Biochemist: The target is the regulatory protein TetR from Actinomycetes: MTSAASSGPLPSVPQQDRSRRSARQILTAAITLLTDNGIGDFTMTDVSQAAGLSIGGVYGRYPTKEALLREVKDHVLSTLEAAVAETVETTHGGDLRQAMTALVTVIARSLHQQSRLFAFVFLHSGDDPQMRRRGFRFHDRMKSAFMEALLPLVRGPHSSARQAVDILYETVIHSLISRSVTAGSVDPGETTYASPPDWETYAHALTAMCCLYLAAPPHPSWNLGDADVL

The starting minibinder is: DDDDDDDEEVEEARRKAERALKIATINYGALSDLAYLYAHYAKNNDDDDEVAQAGRILENQGEQFVTAVENFEDALEDYLRSR

Computed backbone of the complex, before any changes:
Amino acid sequence: MTSAASSGPLPSVPQQDRSRRSARQILTAAITLLTDNGIGDFTMTDVSQAAGLSIGGVYGRYPTKEALLREVKDHVLSTLEAAVAETVETTHGGDLRQAMTALVTVIARSLHQQSRLFAFVFLHSGDDPQMRRRGFRFHDRMKSAFMEALLPLVRGPHSSARQAVDILYETVIHSLISRSVTAGSVDPGETTYASPPDWETYAHALTAMCCLYLAAPPHPSWNLGDADVL
Amino acid sequence: DDDDDDDEEVEEARRKAERALKIATINYGALSDLAYLYAHYAKNNDDDDEVAQAGRILENQGEQFVTAVENFEDALEDYLRSR
Repeated sequence: MTSAASSGPLPSVPQQDRSRRSARQILTAAITLLTDNGIGDFTMTDVSQAAGLSIGGVYGRYPTKEALLREVKDHVLSTLEAAVAETVETTHGGDLRQAMTALVTVIARSLHQQSRLFAFVFLHSGDDPQMRRRGFRFHDRMKSAFMEALLPLVRGPHSSARQAVDILYETVIHSLISRSVTAGSVDPGETTYASPPDWETYAHALTAMCCLYLAAPPHPSWNLGDADVL
Repeated sequence: DDDDDDDEEVEEARRKAERALKIATINYGALSDLAYLYAHYAKNNDDDDEVAQAGRILENQGEQFVTAVENFEDALEDYLRSR
């Protein structure tokens, strides 16, 4: 009498855990390489070596360099979004200056510490619709965080307050991204860019301008941001 | 292969020019936004030292933009020569 019951092999839970661990190792290696060297010399062979995995193992998890780079962008932006969301929680019960300082500081610190990485994140996605959509989601989430933290602290009609925070968000994020991508796009010792003011001076001045703007925003009908001159 | 190296050099020059243009564009947008914020600040803040400090942020952004344009011009010229 023989048992006819059999089934083919199924992936075990330990095998799925090893696959997730390998993906994390590959992603961490890619982020380290981009942070240290930027996008220009980025190769899957270098990722394999940095991760301590075979090239076949890397391609088995990320079939193309572009697939890996999409995951890097998503991870880096998600990490910054989470840091900002945590920072928003610390602003409850504080005043406008405290909230604005916290928001500028968390973003600027992240961008400054990893300027080559963020240069990749913000510059390398123009032709990829999926990467562009991820960028739009980032800005939507960041703007929502600014609204949550700042809108309760802005006086005046709700629609005017929202418009003021919206304009301020655009100014803060464009200024900080501009500083980050500029710094992250030059080779060490080859920059011709004028040195910006030190980080503390920059953040303090930006915060002070933002606070005064939110305390006394101009009438909505006078708004340079609505001009088509760009 | 020499032909492959030449094609890769032209493509790299093209990518560098595209990156330089994007950096210049980002610097221009930041300059525009900061100028708006600064104008409001200067109009509504009587503290000359605070206004001057904020003005140095704006001036630095202007210098960054000019340099970014010059870098784009150079990168574009290199690409056009490489073709």

Structural biologist: Every structure and outcome here is computed, with no lab measurement behind it.

Biochemist: Which way does predicted binding move with the binder edits Y36F and Q61E?

Structural biologist: Sharply downward. Tyr36, on the binder's first helix, rests against target Ile167, Tyr213, Asn223 and Leu224, while Gln61, on the second, hydrogen-bonds to target Ser178. Neither replacement holds a steady contact, and the binder shifts. The missing hydroxyl or the new charge could be responsible.

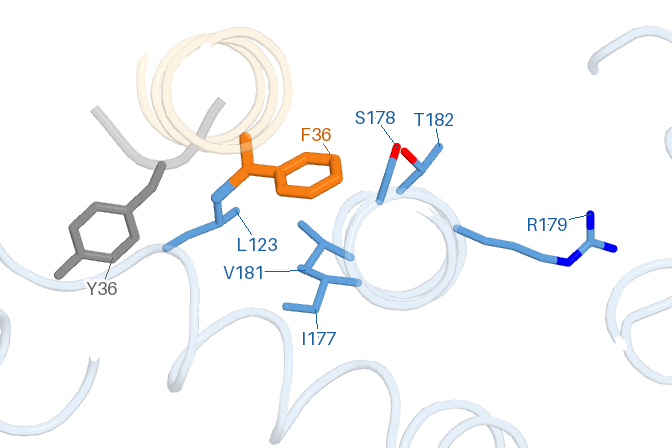
Y36F (old side chain gray, new orange, target blue), with the old binder overlaid on the new pose near target Leu123, Ser178 and Val181. The close-ups each come from a single predicted structure, whose polar contacts are dashed; the text goes by what most predictions agree on, which may be fewer bonds.

Biochemist: Do Y38I and Y41F help or hurt?

Structural biologist: They hurt badly in the prediction. Binder Ile38 settles against target Met209, which Tyr38 only grazes. Phe41 keeps the tyrosine's contacts with target Met209 and Leu212 but loses Ala208. The binder's second helix also loses its hold at several points, so the cost may lie in how the helices sit together.

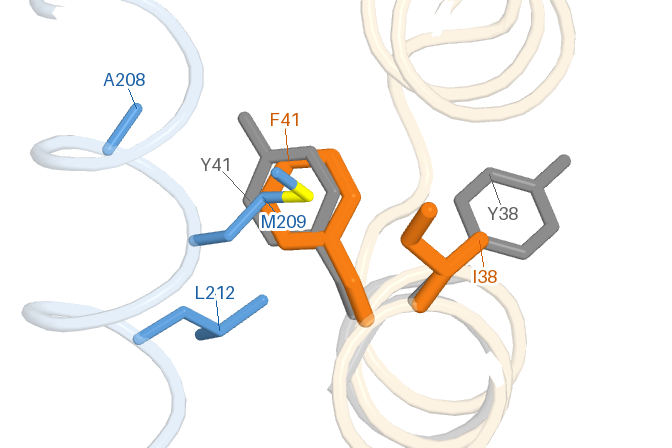
Y38I and Y41F beside target Ala208, Met209 and Leu212.

Biochemist: Is Y36A with Q64E expected to gain affinity?

Structural biologist: No, predicted affinity falls steeply, and no reliable pose emerges. Alanine removes binder Tyr36's ring, while glutamate puts a charge where Gln64 meets target Tyr193 and hydrogen-bonds to the Ala194 backbone. Either could matter.

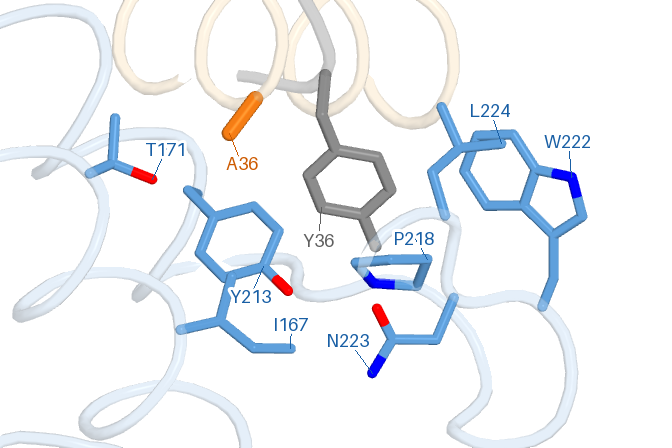
Y36A overlaid on the parent's pose, near target Ile167, Tyr213, Asn223 and Leu224.

Biochemist: Do L37Y and N45D damage binding?

Structural biologist: They do, severely, in the model, which cannot place this candidate with confidence. In the parent, binder Leu37 nestles among target Thr171, Met209 and Tyr213, and the loop residue Asn45 touches target Leu212. Both edits bring more polar groups to largely greasy surroundings.

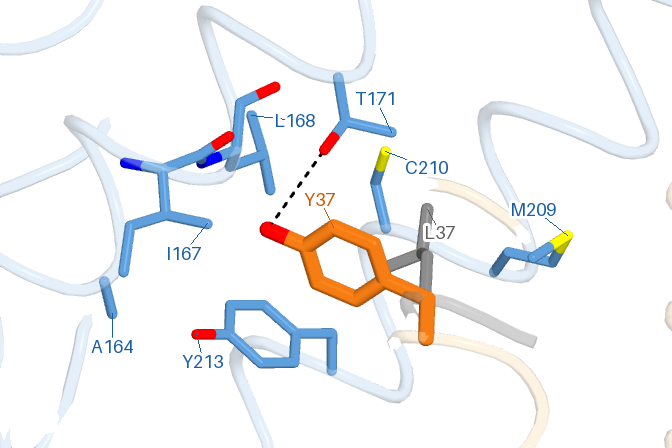
L37Y among target Thr171, Met209 and Tyr213.

Biochemist: Would Y36K with A54I give the target a stronger partner than the parent?

Structural biologist: No, a much weaker one is predicted. Binder Lys36 abandons the tyrosine's contacts and just brushes target Trp222 and Asp226. Ile54 touches target Met209, as alanine does. A new salt bridge from binder Glu50 to target Arg97 does not rescue the candidate. A flexible, charged chain is probably a poor substitute for the ring, though Ile54 may share the blame.

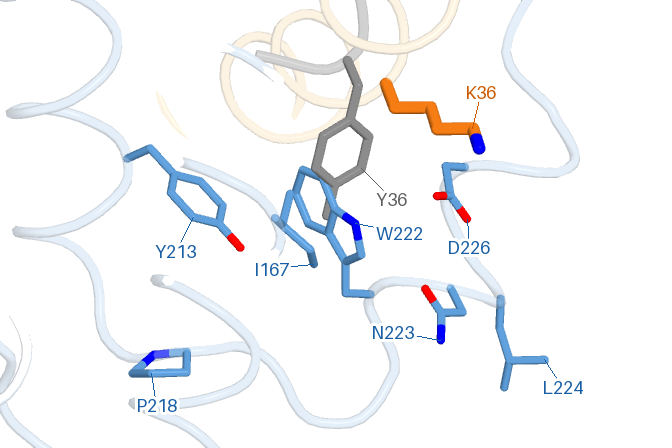
Y36K near target Tyr213, Trp222 and Asp226.

Biochemist: Does L37Y alone enhance binding?

Structural biologist: No, it greatly reduces predicted binding. Binder Tyr37 keeps leucine's neighbors, reaches target Cys210 and hydrogen-bonds to the target's Leu168 backbone. But binder Tyr36 loses target Ile167 and Tyr213. I infer that the larger side chain fits only at its neighbor's expense.

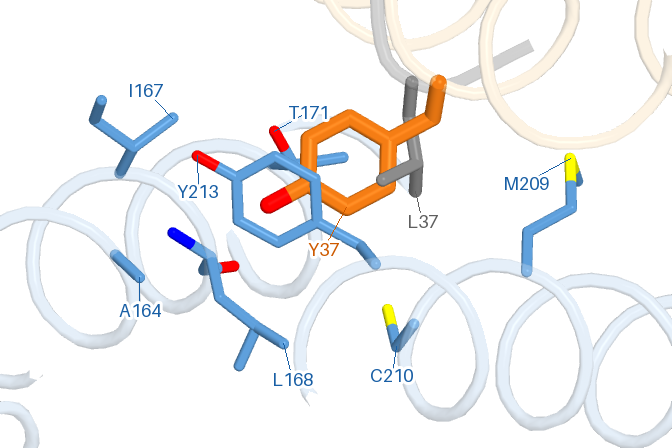
L37Y with target Leu168, Thr171, Met209, Cys210 and Tyr213.

Biochemist: Where does binding go with I26F and D33E?

Structural biologist: Far down, by the prediction, with no dependable pose. On the parent's first helix, Ile26 lies against target Ser178 and Val181, and Asp33 touches target Thr171 and hydrogen-bonds to His174. Both replacements are larger and may spoil a close fit, but their effects cannot be separated.

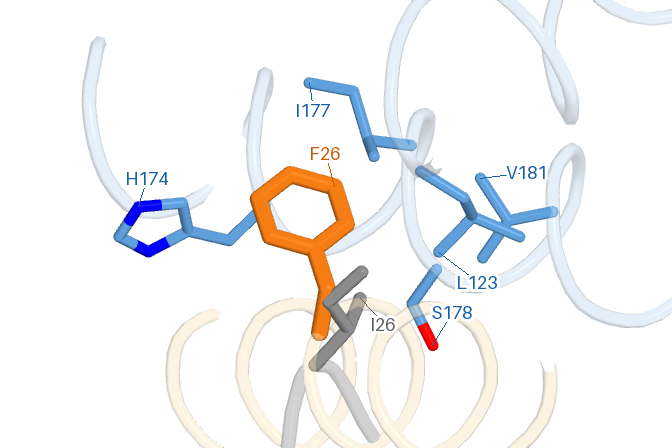
I26F overlaid on the parent's pose, near target His174, Ser178 and Val181.

Biochemist: Do Y28Q and Q64H help or hurt?

Structural biologist: They are predicted to hurt a great deal. Binder position 28 has no lasting target contact either way. His64 gives up glutamine's contacts with target Tyr193 and Ala194 and touches Thr182 instead. The binder shifts, and its His40 loses a hydrogen bond to the target's Ala216 backbone. That points toward position 64, although Y28Q could act indirectly.

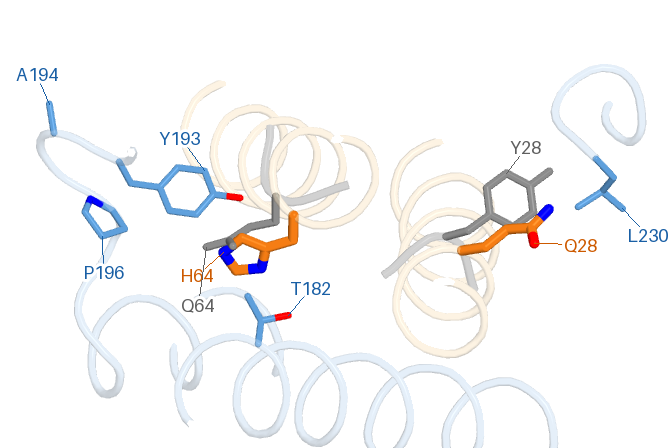
Q64H and Y28Q, shown with target Thr182, Tyr193 and Ala194.

Biochemist: Does L37F with Q61D raise affinity?

Structural biologist: No, expected affinity drops heavily, and the pose is uncertain. Phenylalanine may crowd the space that binder Leu37 fills, as tyrosine seems to. Aspartate is shorter than binder Gln61 and may fail to reach target Ser178.

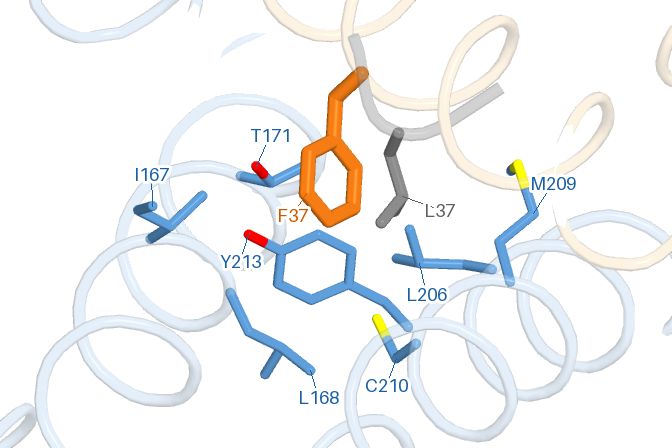
L37F overlaid on the parent's pose, among target Thr171, Met209 and Tyr213.

Biochemist: Do H40F and Q64R harm binding?

Structural biologist: They don't; predicted binding improves, and this candidate becomes the parent. Binder His40 touches target Tyr213 and hydrogen-bonds to the Ala216 backbone. Phe40 trades that bond for broader packing against target Leu212, Tyr213, Ala216 and His219, a mostly nonpolar patch that should suit it. Arg64 keeps target Tyr193 and swaps the Ala194 bond for hydrogen bonds to Ser178 and Thr182. Binder Asn71 also gains contacts. Neither edit can take the credit alone.

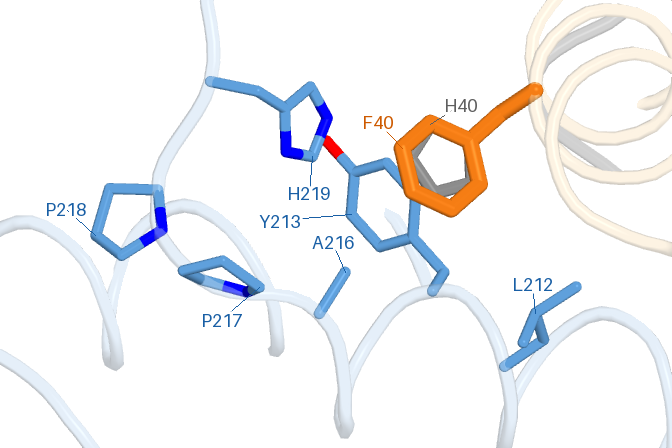
H40F against target Leu212, Tyr213, Ala216 and His219.

Biochemist: Does N71S make a stronger partner than this parent?

Structural biologist: No, a weaker one in the model. Asn71, toward the end of the binder's second helix, touches target Glu190 and hydrogen-bonds to Tyr193 and the Thr191 backbone. Serine keeps none of these, probably because it is too short to reach that target loop.

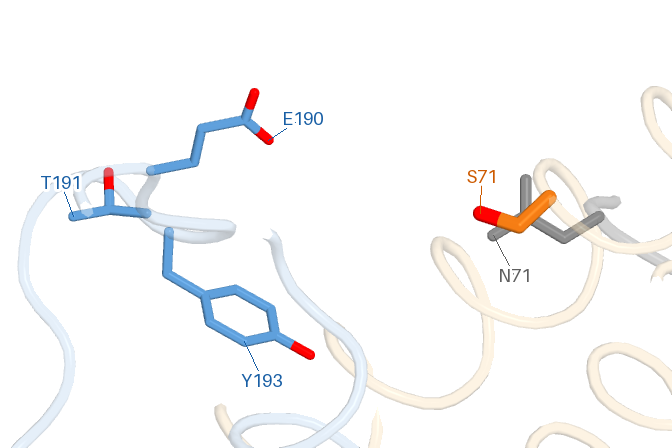
N71S beside target Glu190, Thr191 and Tyr193.

Biochemist: Does Y41F by itself enhance binding?

Structural biologist: No, predicted binding is essentially unaltered, so the parent stays. Either ring at binder position 41 covers target Ala208, Met209 and Leu212, making the hydroxyl look dispensable. The earlier loss with Y38I may therefore stem from that edit or the combination, though the parent has since changed.

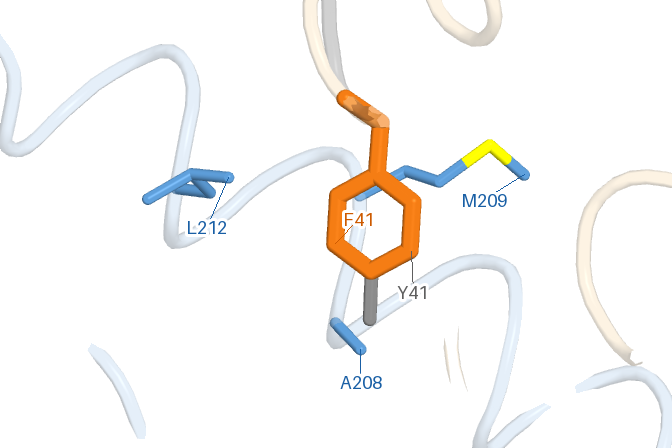
Y41F against target Ala208, Met209 and Leu212.

Biochemist: Which direction does binding take with G29L?

Structural biologist: Upward, the prediction says, and the edit is carried forward. Gly29, on the binder's first helix, hardly reaches target His174. Leucine packs against that ring, and binder Ile26 joins it. Binder Asn27 and Arg64 lose hydrogen bonds to target Ser178, but filling the gap apparently outweighs that. Leucine may also steady the helix, which glycine tends to loosen.

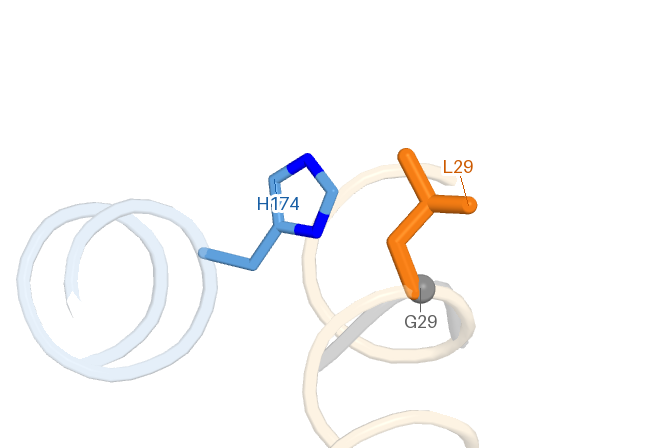
G29L beside target His174.

Biochemist: Does I26E help or hurt?

Structural biologist: It hurts predicted binding. In the parent, binder Ile26 sits against target His174, Ile177 and Ser178. Glutamate makes no stable contact, and the binder adopts a different pose. The site seems to need nonpolar packing that a carboxylate cannot supply.

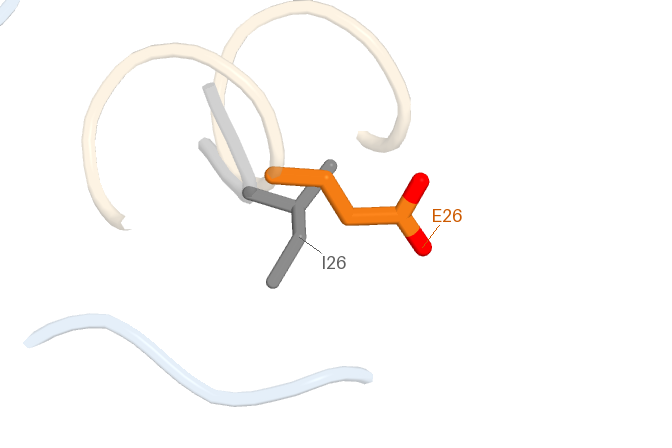
I26E with the old binder overlaid on the new pose, and no target residue close enough to draw.

Biochemist: Do N45G and A54T gain affinity?

Structural biologist: No, modelled affinity falls sharply. Binder position 45 only skims target Leu212 before and after, and Thr54 keeps target Met209 while adding Ala205. The contacts don't explain the loss. Glycine might loosen the binder's loop, or branched threonine might sit poorly in its helix.

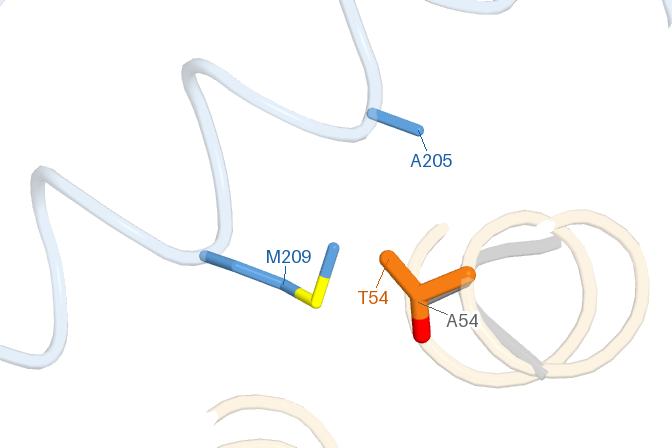
A54T beside target Ala205 and Met209.

Biochemist: Which design is best overall?

Structural biologist: The one carrying G29L, H40F and Q64R, which has a confidently modelled interface and is predicted to bind better than the start: DDDDDDDEEVEEARRKAERALKIATINYLALSDLAYLYAFYAKNNDDDDEVAQAGRILENQGERFVTAVENFEDALEDYLRSR

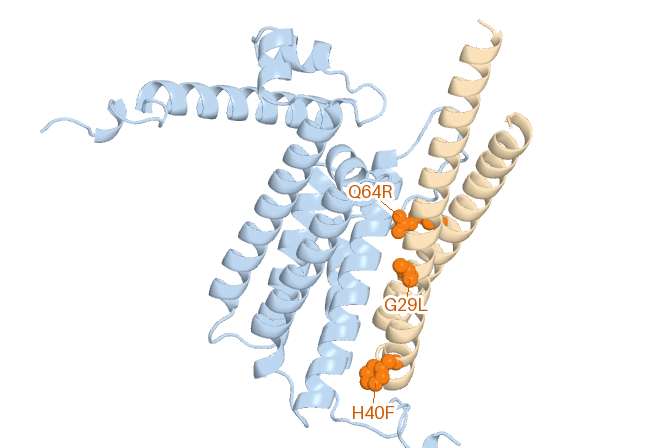
The final complex, target pale blue and binder pale orange, with side chains that differ from the start as orange spheres.

Biochemist: What does this target want from a binder?

Structural biologist: The predictions favor nonpolar packing along the binder's first helix. Ile26 and Leu29 meet target His174, Tyr36 meets target Ile167 and Tyr213, and Leu37 fits among target Leu168, Met209, Cys210 and Tyr213. Phe40 and either aromatic tried at 41 cover the patch around target Leu212.

They also favor polar side chains with enough reach. Binder Asp33 hydrogen-bonds to target His174, Gln61 to target Ser178, and Asn71 to the target loop at Thr191 and Tyr193. Binder Arg64, favored together with Phe40, ends up against target Arg179 and Tyr193.

The clearest things to avoid in the binder are tyrosine at 37, glutamate at 26 and serine at 71. Replacing Tyr36, enlarging Ala54 or making position 61 acidic also looks unfavorable, though those edits appear only in pairs. Extra contacts alone are no guide: the predictions favor side chains that fill a gap without displacing their neighbors.